The target is a GGDEF domain-containing protein from Acinetobacter baumannii. Its site is a mostly β-strand surface with adjoining helix and loop residues, offering exposed backbone, a hydrophobic patch and several charged side chains.

Target sequence: MICAAQDARTLGAVLYVDIDNFKTVNDARGHAVGDQLLRIAAGRLVAVVGAQGSVARLGGDEFVILLDDLGLDACGATARALAVAERIRATLADKMLIEDQRYYATTSIGVALTARLPSVESVHD

Starting minibinder, 68 residues: MYEFVLIVYAEDGSEFRFIYVLDDEGIRLVRIESEKGKKVPKRILKQQKSEEFREALFEIFKKRLLNR

Structure prediction before any mutation:
Amino acid sequence: MICAAQDARTLGAVLYVDIDNFKTVNDARGHAVGDQLLRIAAGRLVAVVGAQGSVARLGGDEFVILLDDLGLDACGATARALAVAERIRATLADKMLIEDQRYYATTSIGVALTARLPSVESVHD
Amino acid sequence: MYEFVLIVYAEDGSEFRFIYVLDDEGIRLVRIESEKGKKVPKRILKQQKSEEFREALFEIFKKRLLNR
């Protein structure tokens, strides 16, 4: 039996990452320190995500991460996305050295799966 | 109509400004700004133009409006 070529769609995810205390850092230490914190955070996010996706920043302190190729199954894809989210949380919680001082950030991370669908409108919700 | 900017990071540390518009038709990428001589890696460009990414951005903006 010959299977027709199948367009096996894989699930992706988007992670939206907020740095919880970023305004406080700007208010207490100035925008130059805040900018360096964002650069360190971006570098760590790129290192965690690598070729698995992309890292972008929206606004001052919000990051958007797109993950590709999380598999065909929603449960598996969710588990893989959550694993990346945990690595992000851990790497951003490590100390950051800025101007000889240590900074610690906490983050809020939201996770949403992205379905890979044909471009046409899907069936009614 | 609402315009917003994503700062997209390449692995070499380069930053690219992706300018999007949000309106009744959804989110559309309208231009990319970068340092002269810098080019967005093809992998990143493909992701940023994908329908999946645009849908995800739309959901993020809806959540931001509801949360704020």

All structures here were computed, and each outcome came from comparing predicted interfaces, with nothing measured.

In the starting model, the binder's first strand paired with the target through backbone hydrogen bonds, from Ile7 to target Arg57 and from Tyr9 to target Val55. Its first helix lay by target Gly53 and Ser54, while its second covered target Val14, Tyr16, Leu58, Val64 and Leu66. Each step made one or two swaps in the parent sequence, meaning the best binder design up to that point.

## Step 1: Positions 6 and 9

Leu6→Tyr/Tyr9→His underperformed in silico and was dropped. Binder Leu6 had rested against target Ala56 and Leu58, while Tyr9 lay among target Ala42, Val55, Ala56, Arg57 and Phe63. The variant could not be placed reliably, so its contacts are unknown. Either extra bulk at position 6 or a smaller, more polar ring at 9 could have disturbed the paired strand.

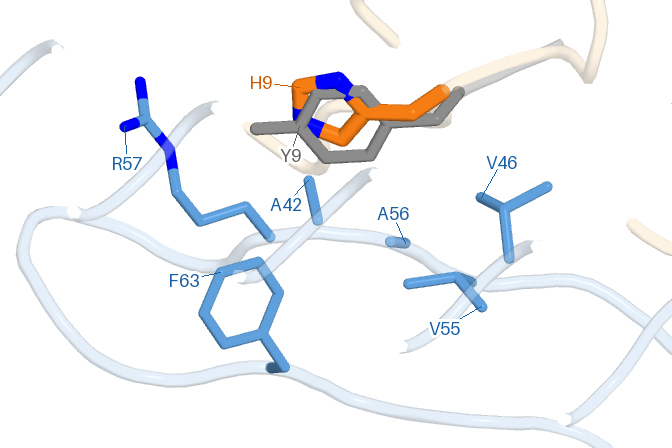
Tyr9→His near target Ala42, Val55, Arg57 and Phe63, with the old side chain gray, the new one orange and target residues blue. The close-ups each come from a single predicted structure, whose polar contacts are dashed; the description keeps to bonds found in a majority of the models.

## Step 2: Position 64

Arg64→Lys was predicted to be neutral, leaving the parent sequence unchanged. On the binder's second helix, lysine preserved arginine's contact with target Leu58 and its salt bridge to target Glu62. One long, positive side chain apparently stood in for the other.

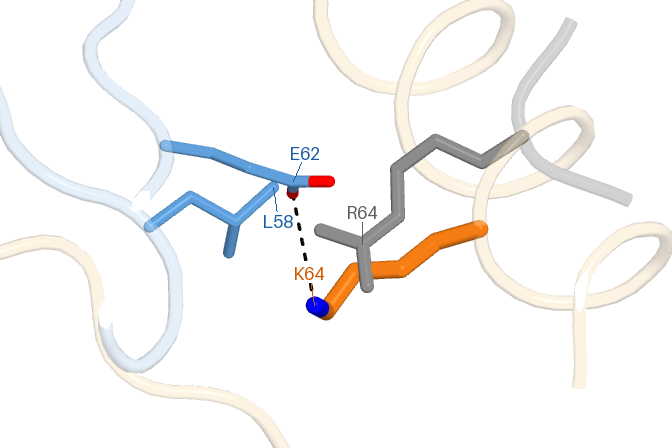
Arg64→Lys beside target Leu58 and Glu62.

## Step 3: Positions 6 and 64

Predicted affinity decreased with Leu6→Gln/Arg64→Phe, and neither swap was kept. No dependable binding arrangement emerged. Glutamine put a polar amide where leucine had met target Ala56 and Leu58, and phenylalanine could not form the salt bridge to target Glu62. The cost of each change could not be separated.

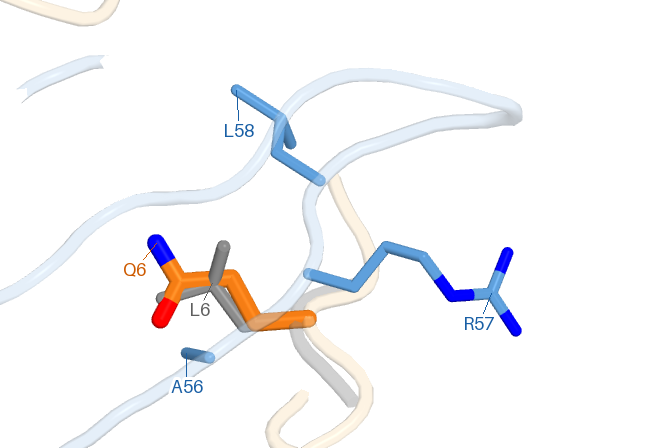
Leu6→Gln near target Ala56, Arg57 and Leu58, with the variant laid onto the earlier design's pose.

## Step 4: Positions 9 and 47

The Tyr9→Val/Gln47→His variant was expected to be a weaker binder and was set aside. Its placement was too uncertain to interpret. Valine lacks the reach of the tyrosine ring, and histidine may not have reproduced the hydrogen bonds from Gln47, on the binder's first helix, to target Ser54 and Asp68.

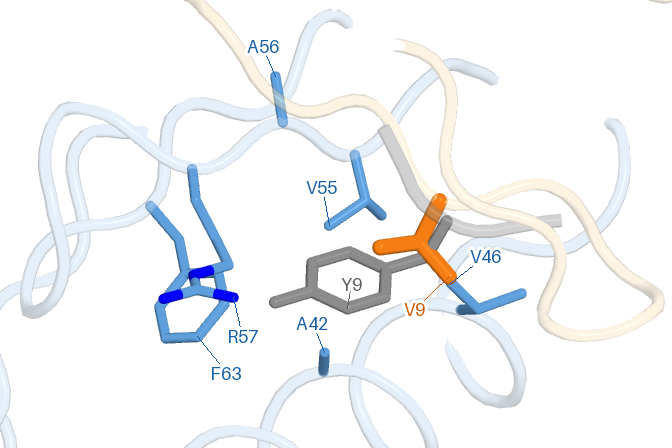
Tyr9→Val among target Ala42, Val46, Val55, Arg57 and Phe63.

## Step 5: Position 9

Tyr9→Phe was predicted to weaken binding, so tyrosine stayed. The swap removed only a hydroxyl, yet the binder no longer had a well-defined position on the target. That suggests the hydrogen bond from tyrosine to target Arg57 mattered, and that an aromatic ring alone was insufficient here.

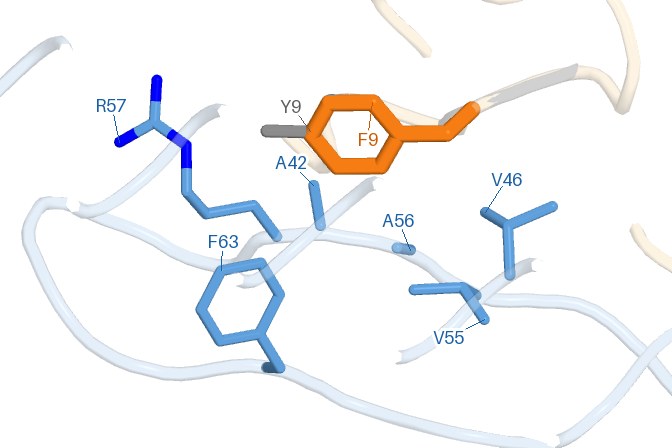
Tyr9→Phe with target Ala42, Val55, Arg57 and Phe63.

## Step 6: Position 48

Gln48→Trp outperformed the parent sequence in silico by a wide margin and replaced it. Glutamine, on the binder's first helix, had only grazed target Ser54. Tryptophan hydrogen-bonded to that serine and spread across target Val55, Ala56, Val64 and Leu66, while binder Phe53 gained a contact with target Val14. The large indole probably helped by covering a hydrophobic patch that glutamine had left unused.

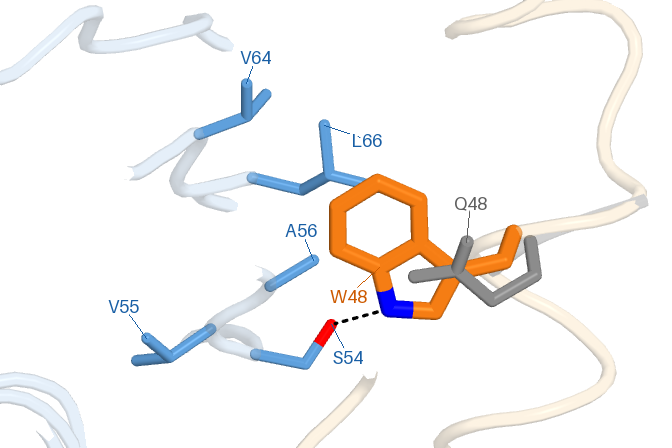
Gln48→Trp against target Ser54, Val55, Ala56, Val64 and Leu66.

## Step 7: Positions 7 and 11

Ile7→Thr/Glu11→Ala left predicted affinity about level and was not adopted. Threonine lost isoleucine's side-chain contact with target Arg57 but retained the backbone hydrogen bond, plausibly the more important interaction. Binder loop residue Glu11 had no consistent partner in this parent sequence, and alanine merely brushed target Val46. New hydrogen bonds from binder Glu52 to target Gly12 and Thr114 brought no net gain.

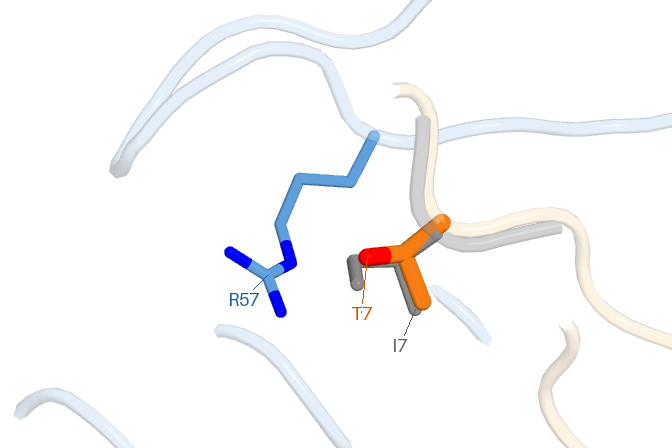
Ile7→Thr beside target Arg57.

## Step 8: Position 7

Ile7→Val was predicted to be neutral, and isoleucine remained. Valine also gave up the side-chain contact with target Arg57 while holding the backbone bond. Isoleucine, threonine and valine are all β-branched and suit strands, which may explain their interchangeability.

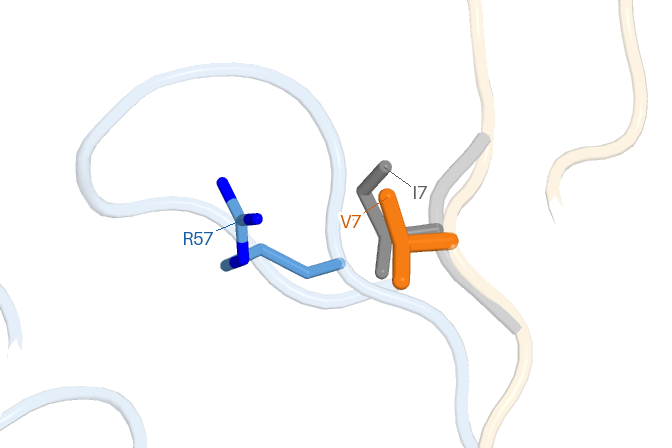
Ile7→Val next to target Arg57.

## Step 9: Positions 48 and 64

Trp48→Val/Arg64→His was predicted to be strongly deleterious and was discarded. Valine sustained none of tryptophan's contacts. Histidine lay against target Tyr16 and Leu58, with a hydrogen bond replacing the salt bridge to target Glu62. The whole binder shifted, making some new contacts, but its Phe53 and Ala56 both left target Val14. Loss of the indole is the likelier cause given step 6, although histidine was not tested alone.

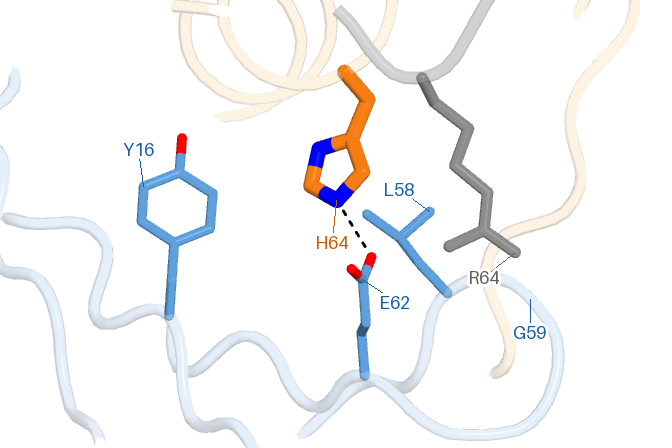
Arg64→His near target Tyr16, Leu58, Gly59 and Glu62.

## Step 10: Position 61

With Phe61→Gln, predicted affinity decreased, and the parent sequence stood. The ring on the binder's second helix had leaned on target Leu58, which glutamine scarcely reached. A polar amide was probably a poor substitute for nonpolar cover of that leucine.

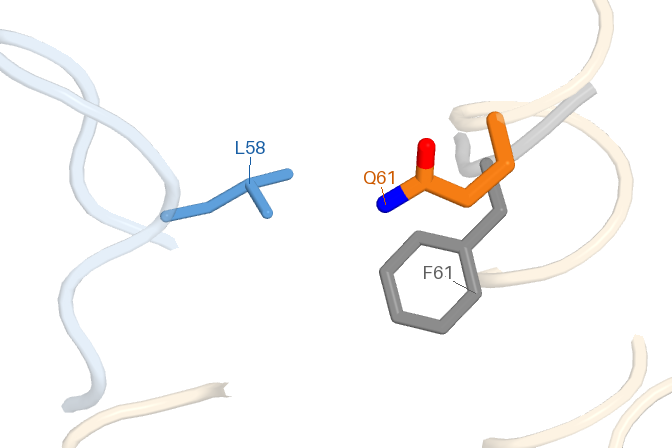
Phe61→Gln beside target Leu58.

## Step 11: Positions 9 and 48

Tyr9→Trp/Trp48→Phe underperformed severely in silico and was not kept. Tryptophan at 9 occupied tyrosine's site but lost both the backbone hydrogen bond to target Val55 and the bond to target Arg57. Phenylalanine at 48 touched only target Ser54 and Ala56. Disrupted strand pairing, reduced hydrophobic cover or both could account for the drop.

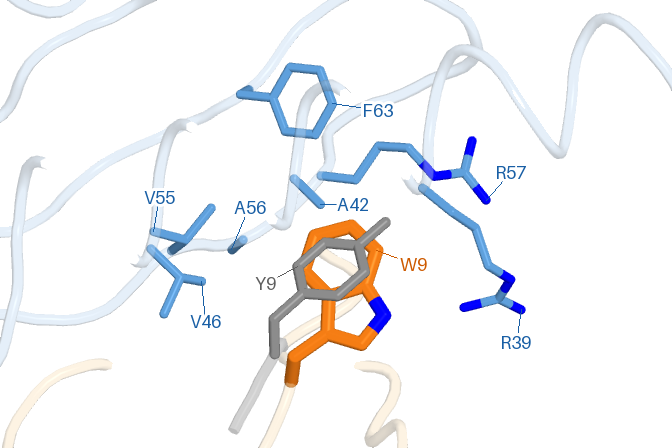
Tyr9→Trp among target Arg39, Ala42, Val55, Arg57 and Phe63.

## Step 12: Position 64

Arg64→Glu performed on a par with the parent sequence in silico, so arginine was retained. Reversing the charge removed the salt bridge to target Glu62, and the glutamate settled against target Tyr16 instead. The bridge therefore seemed dispensable, or at least easily offset.

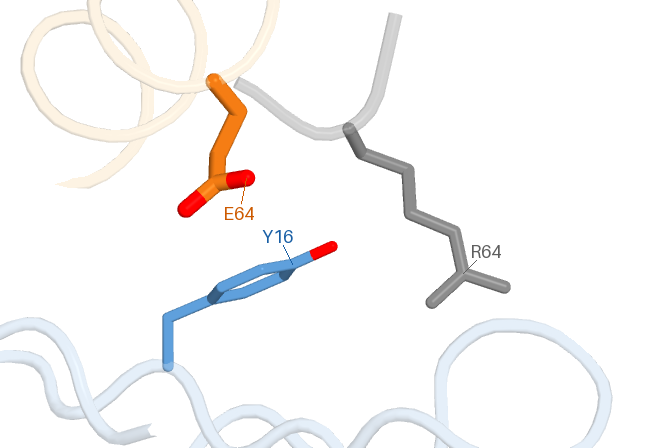
Arg64→Glu near target Tyr16, with the old binder laid onto the new pose.

## Step 13: Positions 6 and 15

Leu6→Phe/Glu15→Val was predicted to weaken binding and was dropped. Leucine had touched only target Leu58 in this parent sequence, whereas phenylalanine also reached target Ala56 and Val64. However, binder Trp48 lost its close fit against target Ser54 and Val64, suggesting that the two rings competed for space. Position 15, on the binder's second strand, had no lasting contact before or after, though an indirect effect remains possible.

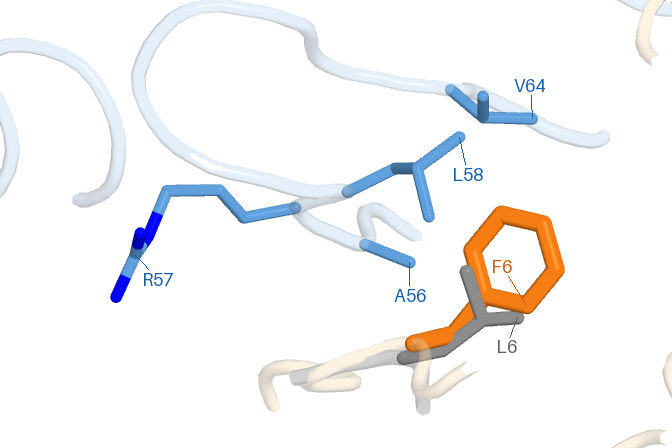
Leu6→Phe with target Ala56, Arg57, Leu58 and Val64.

## Step 14: Positions 48 and 64

Trp48→Phe/Arg64→Lys was predicted to be neutral and was not carried forward. Phenylalanine again met only target Ser54 and Ala56, while lysine touched target Tyr16 and formed salt bridges with target Asp18 and Glu62. Either the smaller ring sufficed or lysine compensated for it. The result hints that Tyr9→Trp contributed much of the loss in step 11.

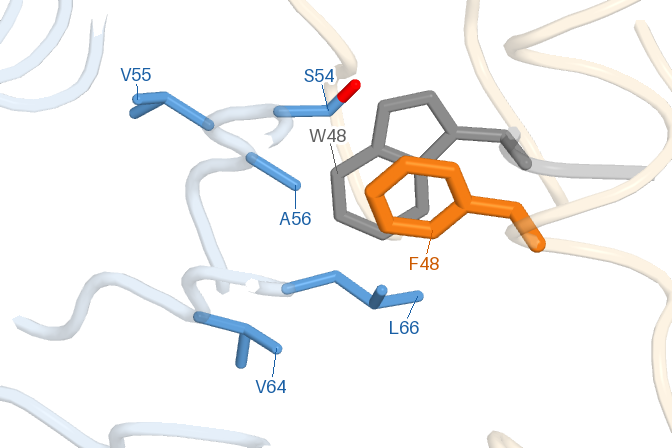
Trp48→Phe near target Ser54, Val55, Ala56, Val64 and Leu66.

## Step 15: Position 43

Predicted affinity was essentially unchanged by Arg43→Asn, and the parent sequence stayed. Arginine had reached from the binder's first helix to hydrogen-bond with the backbone of target Ala51 and Gly53. Asparagine made no stable contact, so those bonds probably added little, perhaps because water can satisfy the same groups.

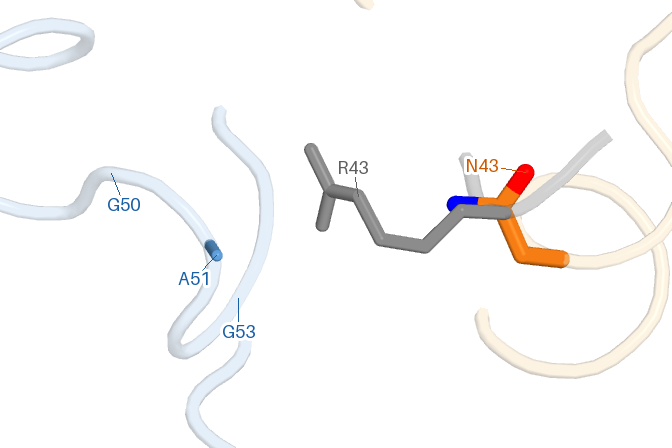
Arg43→Asn near target Gly50, Ala51 and Gly53.

## Step 16: Positions 7 and 43

Ile7→Lys/Arg43→Tyr was expected to give a weaker binder and was set aside. Lysine kept the backbone bond to target Arg57 but brought a positive charge close to it, and binder Tyr9 lost its hydrogen bond to that arginine. Tyrosine at 43 found no regular partner. Since losing the contacts at 43 had been tolerated in step 15, repulsion at 7 is the more plausible explanation, though it was not isolated.

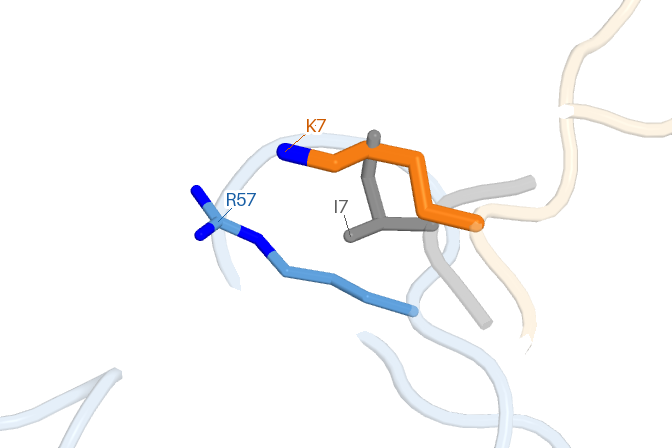
Ile7→Lys beside target Arg57.

## Step 17: Positions 43 and 61

Arg43→Thr/Phe61→Leu roughly matched the parent sequence in silico and did not replace it. Threonine gave up arginine's hydrogen bonds, and binder Gln47 lost one to target Ser54. Leucine at 61 met target Tyr16 instead of Leu58, and binder Leu57 also gained contact with that tyrosine. Set against glutamine in step 10, this suggests that position 61 needed hydrophobic character more than a ring.

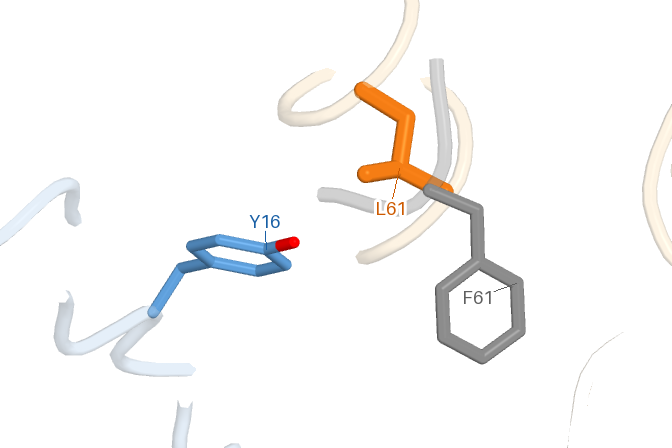
Phe61→Leu near target Tyr16, with the old binder laid onto the new pose.

## Step 18: Positions 53 and 64

Phe53→Tyr/Arg64→Lys was predicted to strengthen binding and became the parent sequence. Tyrosine, on the binder's second helix, kept the ring's contacts with target Val14 and Leu66, reached target Leu67 and Thr114, and hydrogen-bonded to the Leu67 backbone. Lysine maintained the salt bridge to target Glu62 and touched target Leu58. Binder Glu11 and Gln47 also gained bonds to the target backbone. Because Arg64→Lys had been neutral in step 2, the added hydroxyl is the likelier contributor, although that test used an earlier parent sequence.

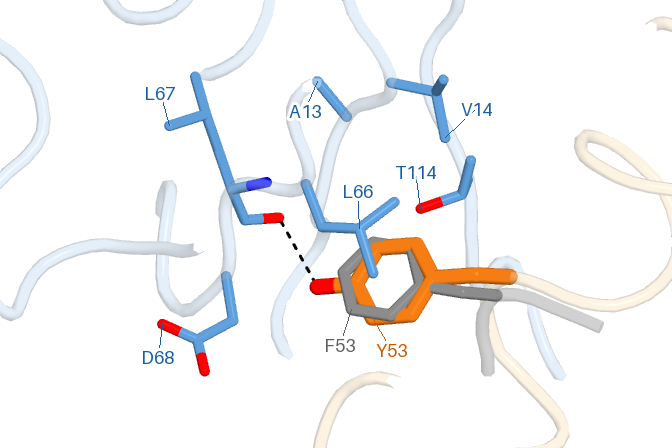
Phe53→Tyr among target Ala13, Val14, Leu66, Leu67 and Thr114.

## Step 19: Positions 47 and 52

Predicted affinity increased with Gln47→Leu/Glu52→Asp, and both swaps were kept. Leucine surrendered glutamine's hydrogen bonds to target Ser54 and Leu66 and lay against target Gly53 and Asp68. On the binder's second helix, aspartate exchanged glutamate's contacts with target Gly12 and Ala115 for a salt bridge to target Arg9 and a contact with target Thr114. The new charge pair may have helped, as may burying less polar surface at 47, but neither swap was tested alone.

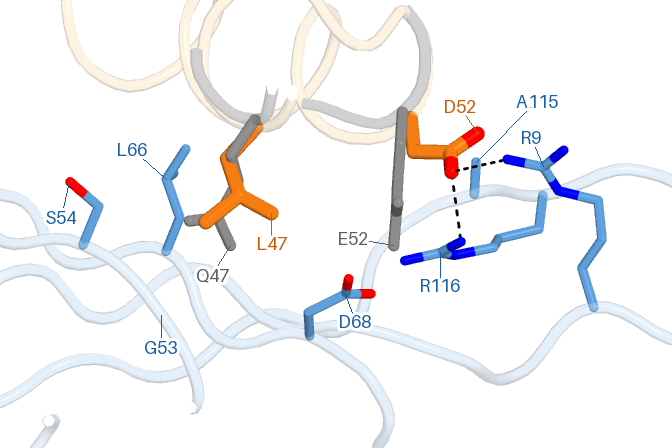
Gln47→Leu/Glu52→Asp with target Arg9, Gly53, Ser54, Leu66, Asp68 and Ala115.

## The resulting design and the target's preferences

The best design came from step 19 and carried Gln47→Leu/Gln48→Trp/Glu52→Asp/Phe53→Tyr/Arg64→Lys. Its interface was modelled with confidence, and it was expected to be a far stronger binder than the starting design.

Final sequence: MYEFVLIVYAEDGSEFRFIYVLDDEGIRLVRIESEKGKKVPKRILKLWKSEDYREALFEIFKKKLLNR

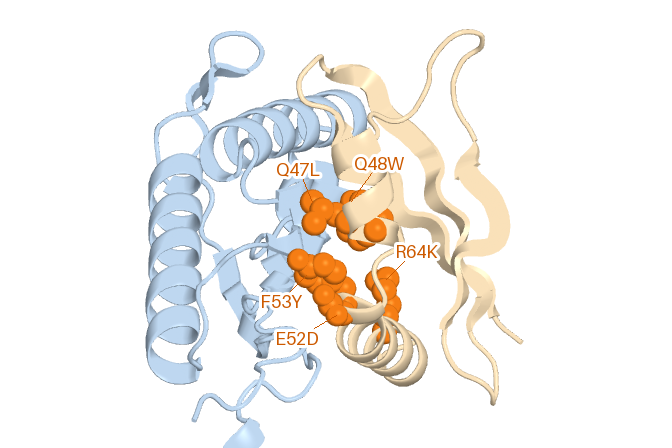
The final complex, with the target pale blue, the binder pale orange and side chains that differ from the start as orange spheres.

The predictions favored a binder strand paired with the backbone of target Val55 and Arg57, with tyrosine at position 9 supplying both a ring and a hydrogen bond. Every variant lacking that tyrosine underperformed, although only phenylalanine was tested alone. Position 7 accepted each β-branched residue tried.

On the binder's helices, they favored a large aromatic at 48 over the target's Ala56, Val64 and Leu66 patch, where tryptophan gave the clearest single gain, and a hydrophobic residue at 61. Tyrosine at 53 bonding to the target's Leu67 backbone, aspartate at 52 near target Arg9 and leucine at 47 were also favored, each on evidence from paired swaps. Binder positions 43 and 64 were permissive despite their hydrogen bonds and salt bridge.

The predictions argued against replacing binder Tyr9 or putting a polar residue such as glutamine at 61. With less certainty, because the swaps came in pairs, they also disfavored a small side chain at 48, an aromatic or polar replacement for binder Leu6, and a positive charge at 7 beside target Arg57.